# A nanobody against a bacterial antibiotic biosynthesis monooxygenase

An arginine stands out on the helical surface of our target, a bacterial antibiotic biosynthesis monooxygenase. The starting nanobody engages it through charge, hydrogen bonding and packing. All structures and binding outcomes here are computed predictions, and none comes from an experiment.

Target sequence: MYVVIFRAIVRDLDEEYSHTAARMRALALSRYGCLGFQSVTEGRQEVSLSYWPSEDSIRAWKADPEHQAAQRFGRERWYESYSVQVAELRREYSMP

Starting nanobody: QVQLVETGGGLVQPGGSLRLSCTASGFTVGKSDMYWVRQAPGKGLEWLSGILLYRNSISYARSVKGRFTISRDNAKNTLYLQMNSLQPDDTAVYFCVKVDFDLETETLTEYWGQGTQVTVSS

The predicted pose of the binder on its target:
Amino acid sequence: MYVVIFRAIVRDLDEEYSHTAARMRALALSRYGCLGFQSVTEGRQEVSLSYWPSEDSIRAWKADPEHQAAQRFGRERWYESYSVQVAELRREYSMP
Amino acid sequence: QVQLVETGGGLVQPGGSLRLSCTASGFTVGKSDMYWVRQAPGKGLEWLSGILLYRNSISYARSVKGRFTISRDNAKNTLYLQMNSLQPDDTAVYFCVKVDFDLETETLTEYWGQGTQVTVSS
């Protein structure tokens, strides 16, 4: 299992951002086999986590034409900067 | 009842062109999010291009941008894919897909045609 860690410094978010974010979550979860998606925003900092069964599923998601358009809008309009890390999940613990 | 029927597939030489058609019934193509998707032998689905109602936007996957053109004819309720400069790697079954997005529930519903085969070989 893989986790994609997205961290961004937000420049300016609008109503189009909220609609786009909702659609991107739906595409990842329903079309590309994303196993889970969680994000938080604190001040100007946004962190998103997404969980994936394979690197192939991540690559397919990154190639999606709507996702690529959303990333371009993010670079041009919504984010001042961002970083992406892809990590393999080695162990997991939880408290129900 | 939503139905999608793809036509226009076939055998073509490298560098050739084809136009795929998707005739829709049970809904209006001009009022829906519409896509072309392909599946090459032994490979996963590749979402190639969509015409979206939101802001009337058109998108293309990098693999086909500049070679393929999506369009629609609302009078005929038909979606098209013009495919130029075809190469062997474009060999696949091509599907027309209608997508409904519910913003409140954040859910997608997909309606698929049966697909049309495109084969690019010498």

Residues are numbered sequentially along each chain, without an antibody scheme. That arginine is target Arg23, met by binder Asp33 and Tyr35 from CDR1 and Phe101 from CDR3. CDR3 follows the arginine's helix, while CDR2 reaches across to a second helix carrying target Glu66. Each variant makes substitutions in the running best, initially the starting nanobody.

## 1. E106Y and L108I

In CDR3, Glu106 touches target Ala22 and forms a salt bridge with Arg25, while binder Leu108 rests against target Ala26 and Leu27. Predicted binding is greatly reduced, and no reliable pose emerges. Losing the charge pair is a plausible cause, though the branching of isoleucine may also matter.

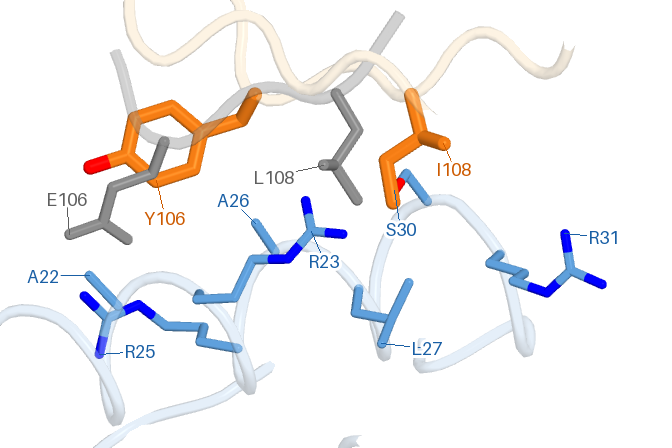
L108I and E106Y near target Ala22, Arg25, Ala26 and Leu27, with old side chains gray, new ones orange and target residues blue. These views use one predicted model apiece and draw its polar contacts as dashes; the discussion ignores those that don't recur across predictions.

## 2. Y35H and F101Y

Binder Tyr35 hydrogen-bonds to target Arg23 and Glu66, and binder Phe101 lies across target His19, Ala22, Arg23 and Ala26. This variant is predicted to bind far more weakly, and its placement is uncertain. Histidine may be too short to bridge the helices, or the added hydroxyl at 101 may lack room.

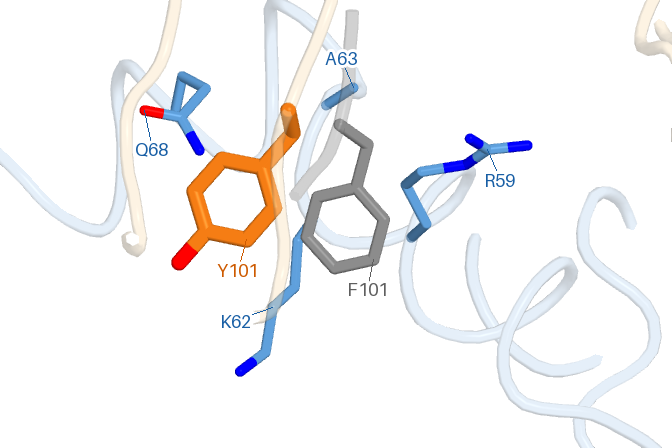
F101Y with target Arg59, Lys62, Ala63 and Gln68, the old binder laid onto the new pose.

## 3. Y35R and S59G

The bridging Tyr35 becomes arginine, and CDR2 Ser59, which touches target Pro65, loses its side chain. Predicted binding falls sharply, leaving no trustworthy arrangement to inspect. I would suspect repulsion from target Arg23, although glycine could also loosen CDR2.

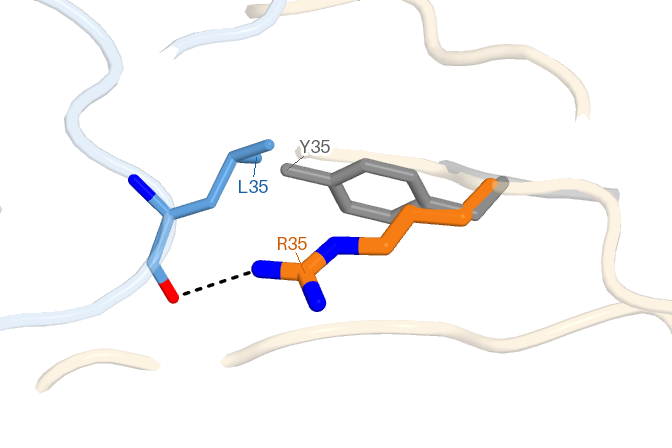
Y35R with target Leu35, the old binder superposed on the new pose.

## 4. D33S and S59F

Binder Asp33 forms a salt bridge with target Arg23, and binder Ser59 sits against target Pro65. With both replaced, the nanobody is predicted to bind much more weakly and has no well-defined pose. Serine cannot balance the arginine's charge, and phenylalanine may crowd the proline; either could account for the loss.

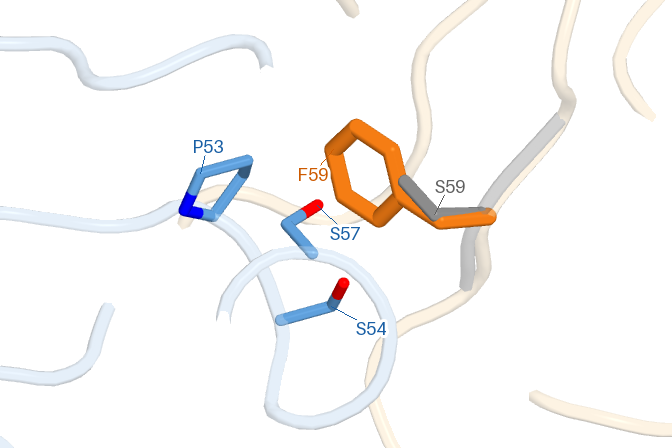
S59F with target Pro53, Ser54 and Ser57, the old binder overlaid on the new pose.

## 5. L52F and L108Y

Aromatic rings replace CDR2 Leu52, which contacts target Glu66, and CDR3 Leu108, which covers target Ala26 and Leu27. The result is a large reduction in predicted binding. Without a dependable model of the complex, I can only suggest that one or both rings are too bulky.

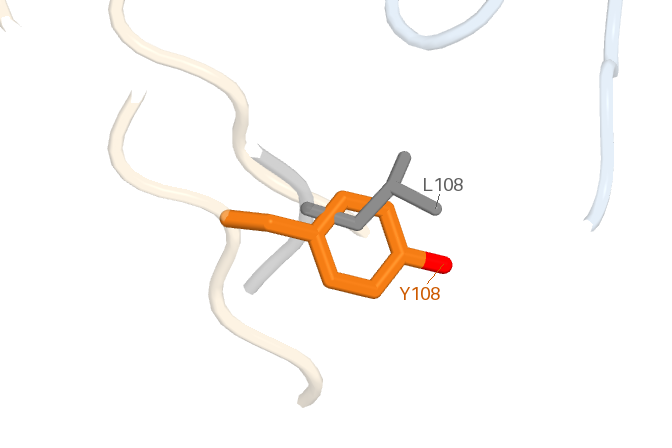
L108Y, the old binder laid onto the new pose, with no target residue close enough to draw.

## 6. Y35K and S59T

Lysine replaces the binder tyrosine linking target Arg23 and Glu66, while the serine beside target Pro65 gains a methyl group. Predicted binding is much reduced, and the pose is unresolved. Lysine could in principle pair with the glutamate, but it lacks the ring and probably brings positive charge too near the arginine.

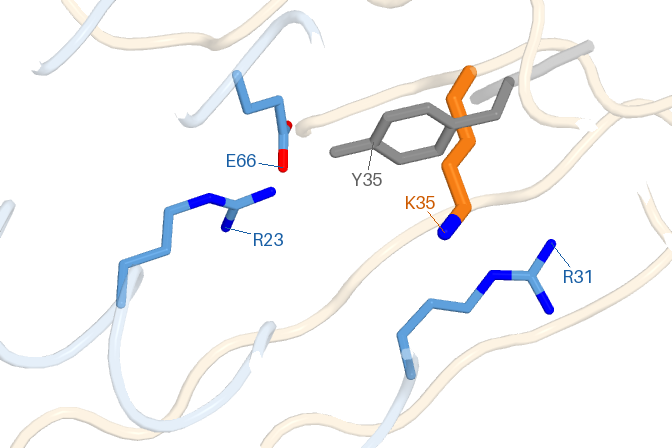
Y35K with target Arg23, Arg31 and Glu66.

## 7. L52I and R55V

Both substitutions lie in CDR2, where Leu52 touches target Glu66 and Arg55 leans on target Glu16 without forming a salt bridge. The variant is predicted to bind more tightly and becomes the running best, carrying both changes forward.

Ile52 keeps the Glu66 contact, and Val55 reaches target Phe73 as well as Glu16. Nearby, binder Tyr54 leaves Glu16, settles against target Thr20 and Arg23, and hydrogen-bonds to Glu66, although binder Tyr35 loses its packing against that glutamate. The new hydrophobic contact and the reseated Tyr54 probably explain the gain, but neither substitution can be credited alone.

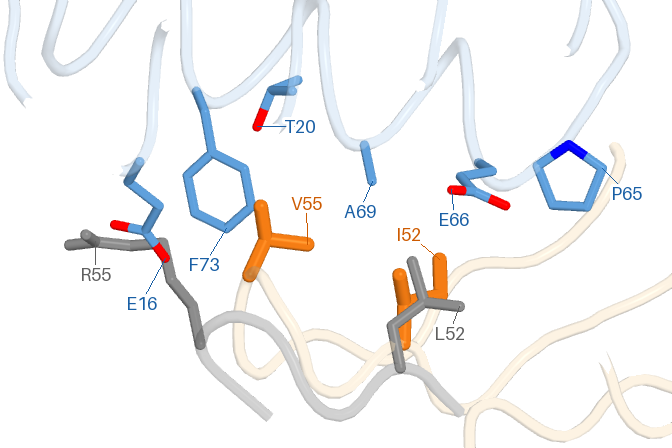
R55V and L52I with target Glu16, Glu66 and Phe73, the old binder superposed on the new pose.

## 8. V55L and D102N

Binder Val55 contacts target Glu16 and Phe73, whereas CDR3 Asp102 has no consistent partner on the target. Predicted binding is greatly improved, and both substitutions join the running best.

Leu55 lies against target Ala69, Ala70 and Phe73, while binder Ser57 gives up its packing against Phe73. Leucine's extra reach seems to suit this nonpolar patch. Asn102 also lacks a steady contact, though removing a charge could contribute indirectly.

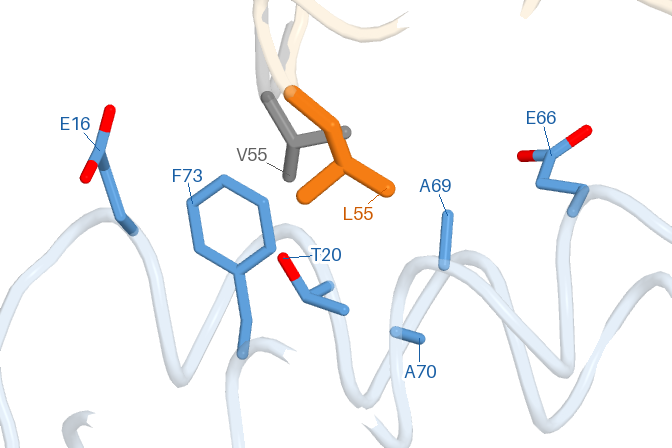
V55L with target Glu16, Ala69, Ala70 and Phe73.

## 9. Y35H and Y54T

In the running best, both binder tyrosines touch and hydrogen-bond to target Glu66. Tyr35 also bonds to target Arg23, and Tyr54 lies along target His19, Thr20 and Arg23. Replacing them reduces predicted binding severely.

His35 merely touches Glu66, Thr54 retains only His19, and binder Leu108 loses a contact it had acquired with Arg23. The shorter side chains apparently cannot tie the helices together.

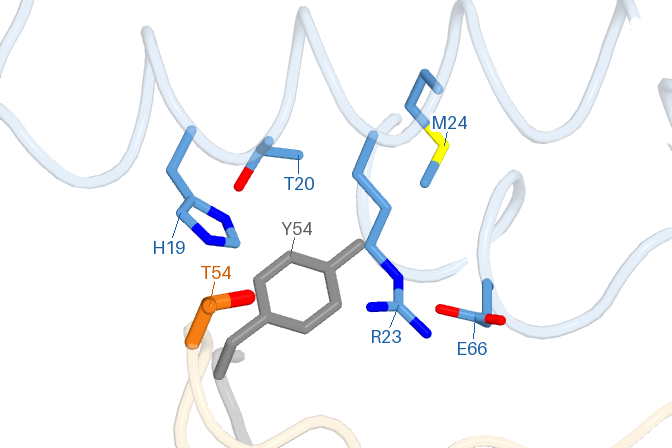
Y54T with target His19, Thr20, Arg23 and Glu66.

## 10. V99M and F101D

In CDR3, Val99 only grazes target Arg23 and Arg31, while Phe101 covers the target helix from His19 to Ala26. This pair is predicted to bind far more weakly. Met99 does reach target Arg23 and Leu27, and Asp101 gains a hydrogen bond to His19 and a salt bridge with Arg23. Those polar contacts probably fail to repay the lost ring and the cost of stripping water from a carboxylate.

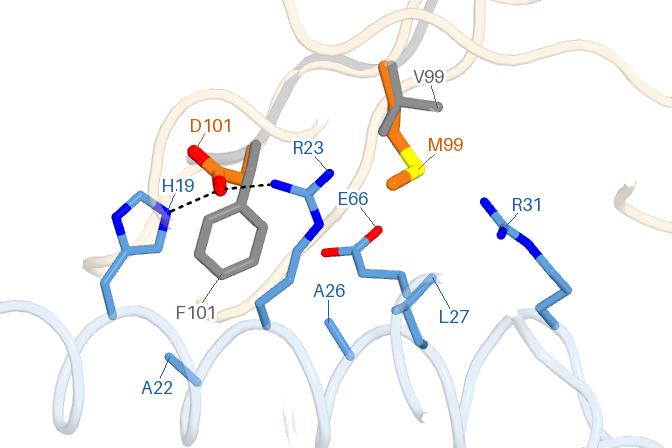
F101D and V99M with target His19, Arg23, Ala26 and Leu27.

## 11. L55F and N102S

Binder Leu55 occupies the patch of target Ala69, Ala70 and Phe73, and binder Asn102 makes no lasting contact. Predicted binding drops steeply.

Phe55 keeps the patch and extends to target Thr20, Met24 and Glu66. However, binder Tyr54 abandons Glu66 for hydrogen bonds to Thr20 and the backbone of target Glu16, and binder Tyr35 loses its bond to target Arg23. The larger ring seems to gain its contacts at the tyrosines' expense.

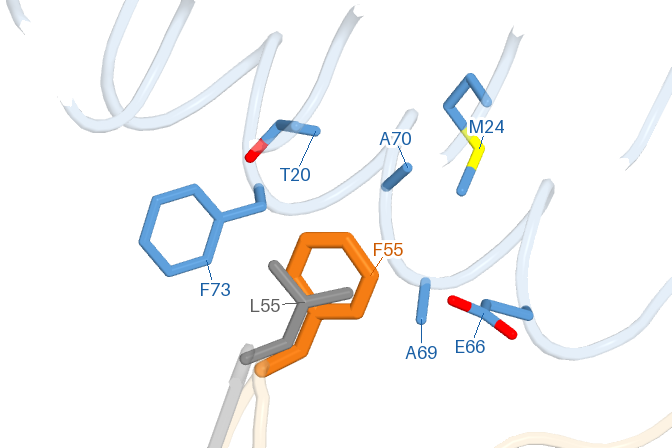
L55F with target Thr20, Met24, Glu66, Ala69, Ala70 and Phe73.

## 12. Y54R and L55R

Arginines replace binder Tyr54, which spans the helices, and Leu55, on the target's alanine and phenylalanine patch. Binding is predicted to be far weaker, with no credible pose. Burying adjacent positive charges near target Arg23 is likely to be costly.

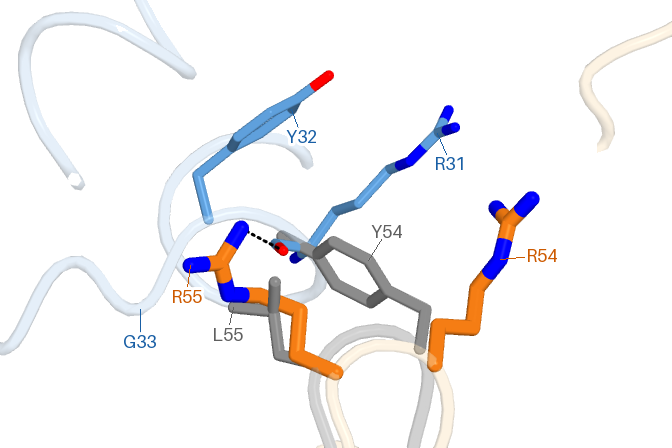
L55R and Y54R with target Arg31, Tyr32 and Gly33, the old binder overlaid on the new pose.

## 13. S57M and L108K

CDR2 Ser57 brushes target Ala69, Arg72 and Phe73, and CDR3 Leu108 contacts target Arg23, Ala26 and Leu27. Predicted binding is greatly reduced, and the nanobody docks differently.

Binder Met57 now meets target Tyr32, Ser57 and Ala60. Binder Lys108 touches target Leu29 and hydrogen-bonds to its backbone and that of Cys34. The original, largely nonpolar seat at 108 may not accept a charge.

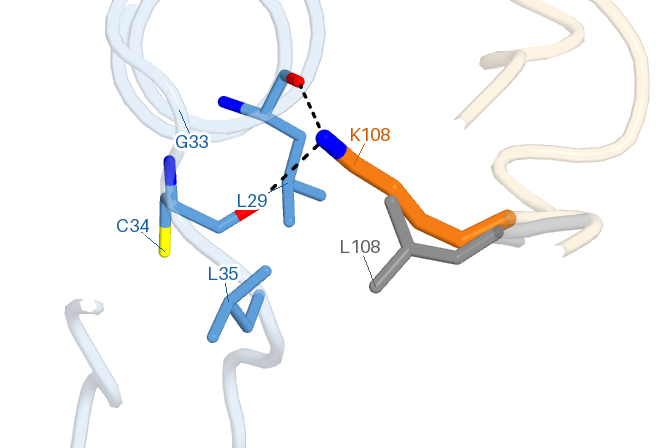
L108K with target Leu29, Gly33, Cys34 and Leu35, the old binder laid onto the new pose.

## 14. D33Y and Y54W

Binder Asp33 pairs with target Arg23, and binder Tyr54 rests against the same arginine while bonding to target Glu66. Enlarging both gives much weaker predicted binding and an uncertain pose. Tyrosine cannot supply the salt bridge, and tryptophan may fit poorly between the helices.

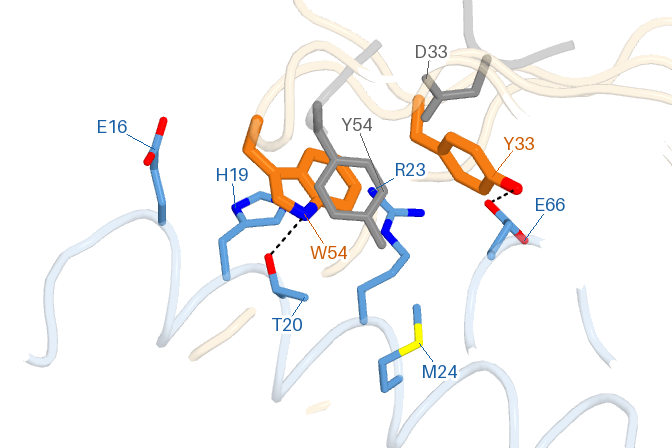
Y54W and D33Y with target His19, Thr20, Arg23 and Glu66.

## 15. Y54Q and L108I

Binder Tyr54 and Leu108 both touch target Arg23, the former also reaching Glu66 and the latter Ala26 and Leu27. The variant is predicted to bind much more weakly.

Gln54 touches target His19 and Thr20 and hydrogen-bonds to Thr20 and the Glu16 backbone, while Ile108 keeps Ala26 and Leu27. Neither reaches Arg23, and the link from position 54 to Glu66 is gone, which probably outweighs the new bonds.

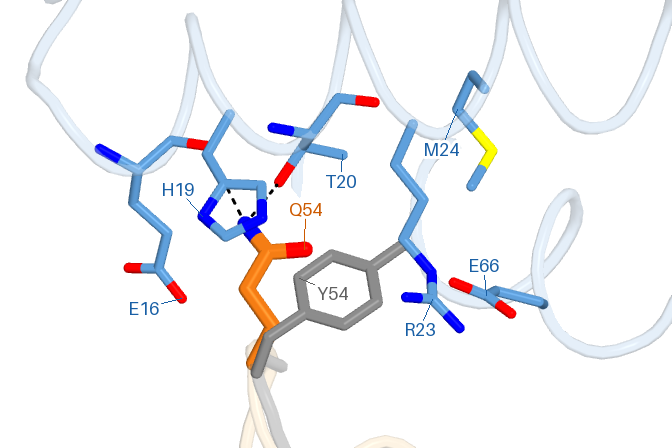
Y54Q with target Glu16, His19, Thr20, Arg23 and Glu66.

## 16. Y35F and Y54T

These substitutions remove both binder tyrosines that bond to target Glu66, leaving a benzene ring at 35. Predicted binding is reduced. Phe35 still touches Glu66, Thr54 contacts only target His19, and binder Leu108 loses target Arg23.

The penalty is smaller than in variant 9, which differs only in having histidine at 35. The contacts do not explain the difference, but phenylalanine may better fill the tyrosine's space.

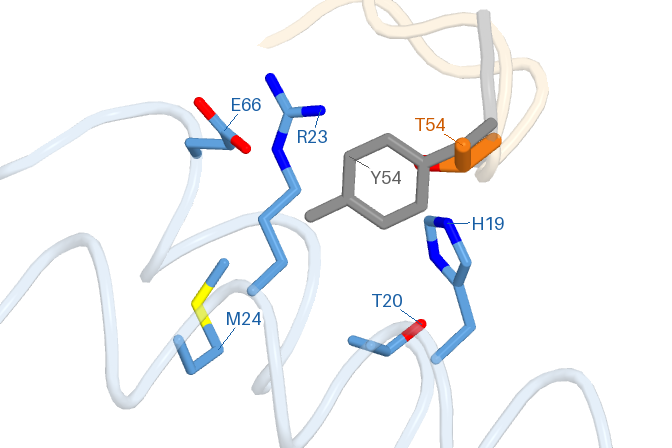
Y54T beside target His19, Thr20, Arg23, Met24 and Glu66.

## 17. L55M and N102S

Methionine replaces binder Leu55 against target Ala69, Ala70 and Phe73, and serine replaces the unengaged Asn102. This variant is predicted to bind more weakly, although Met55 touches the same residues, so the contacts offer no explanation. Methionine's flexibility or the change at 102 could be responsible. Since variant 11 shares Ser102, the predictions do prefer methionine to phenylalanine at 55.

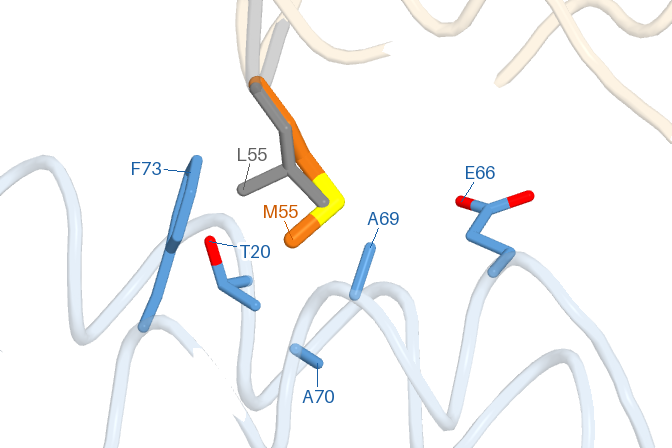
L55M with target Ala69, Ala70 and Phe73.

## 18. Y54V and L103I

Binder Tyr54 reaches from target His19 across to Glu66, whereas CDR3 Leu103 only skims target His19 and Ala22. A large loss of predicted binding follows. Val54 and Ile103 each touch just His19, while binder Leu108 loses target Arg23 and framework Trp47 loses target Pro65. As with threonine, a short side chain at 54 probably leaves the gap between the helices unfilled.

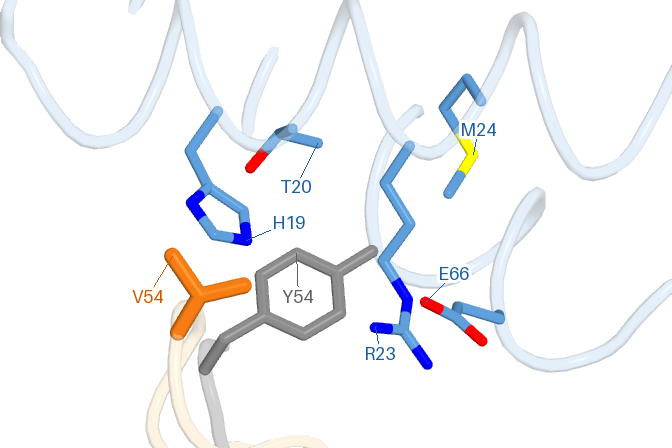
Y54V with target His19, Thr20, Arg23 and Glu66.

## 19. S59M and F101P

In the running best, Ser59 touches target Pro65 and hydrogen-bonds to its backbone, and Phe101 covers the helix around target Arg23. Predicted binding is far weaker, and the nanobody cannot be placed with confidence. Methionine lacks the hydroxyl, while proline removes the aromatic surface and may distort CDR3.

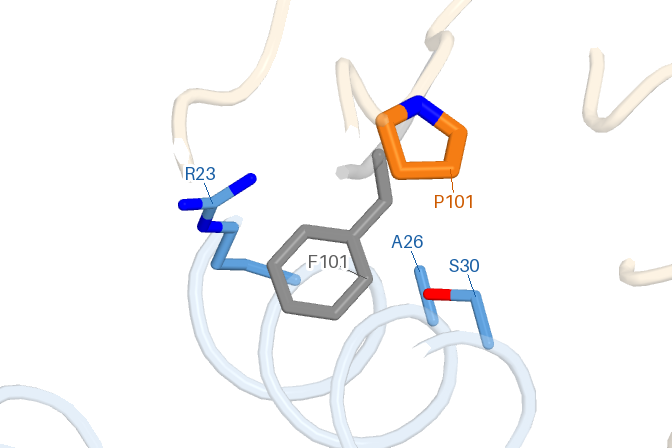
F101P with target Arg23, Ala26 and Ser30, the old binder superposed on the new pose.

## The overall best and what this target wants

Variant 8 is the overall best. It carries L52I, R55L and D102N relative to the start and is predicted to bind far more tightly, with a confidently modelled interface.

Final sequence: QVQLVETGGGLVQPGGSLRLSCTASGFTVGKSDMYWVRQAPGKGLEWLSGIILYLNSISYARSVKGRFTISRDNAKNTLYLQMNSLQPDDTAVYFCVKVDFNLETETLTEYWGQGTQVTVSS

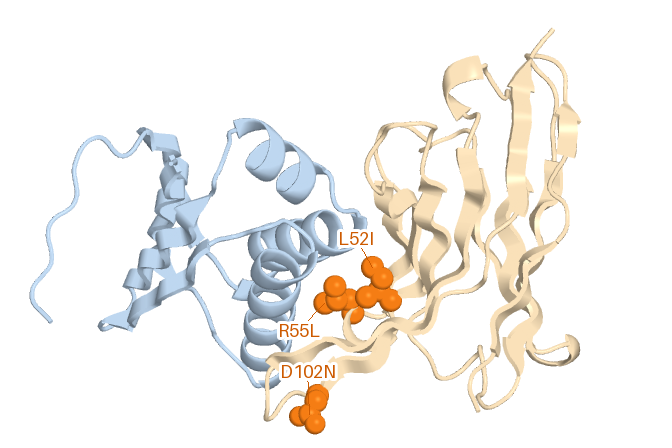
The whole final complex, with the target pale blue, the binder pale orange and side chains that differ from the start as orange spheres.

The predictions favor a binder that surrounds target Arg23 and Glu66, with an acid at 33, tyrosines at 35 and 54 for both packing and hydrogen bonding, and phenylalanine at 101. They also favor medium-sized aliphatic side chains: Ile52 against target Glu66, Leu108 over target Ala26 and Leu27, and Leu55 on target Ala69, Ala70 and Phe73. At the edges, binder Glu106 and Glu110 pair with target Arg25 and Arg31 respectively, Trp47 rests on target Arg31 and Pro65, and a small Ser59 bonds to that proline's backbone.

Because substitutions came in pairs, most single-position preferences remain inferences. The predictions nevertheless argue against charges at 35, 54, 55, 101 or 108, against shortening Tyr54, and against aromatic bulk at 52, 55 or 108. Extra contacts appear to be worth little if they pull the tyrosines away from target Arg23 and Glu66.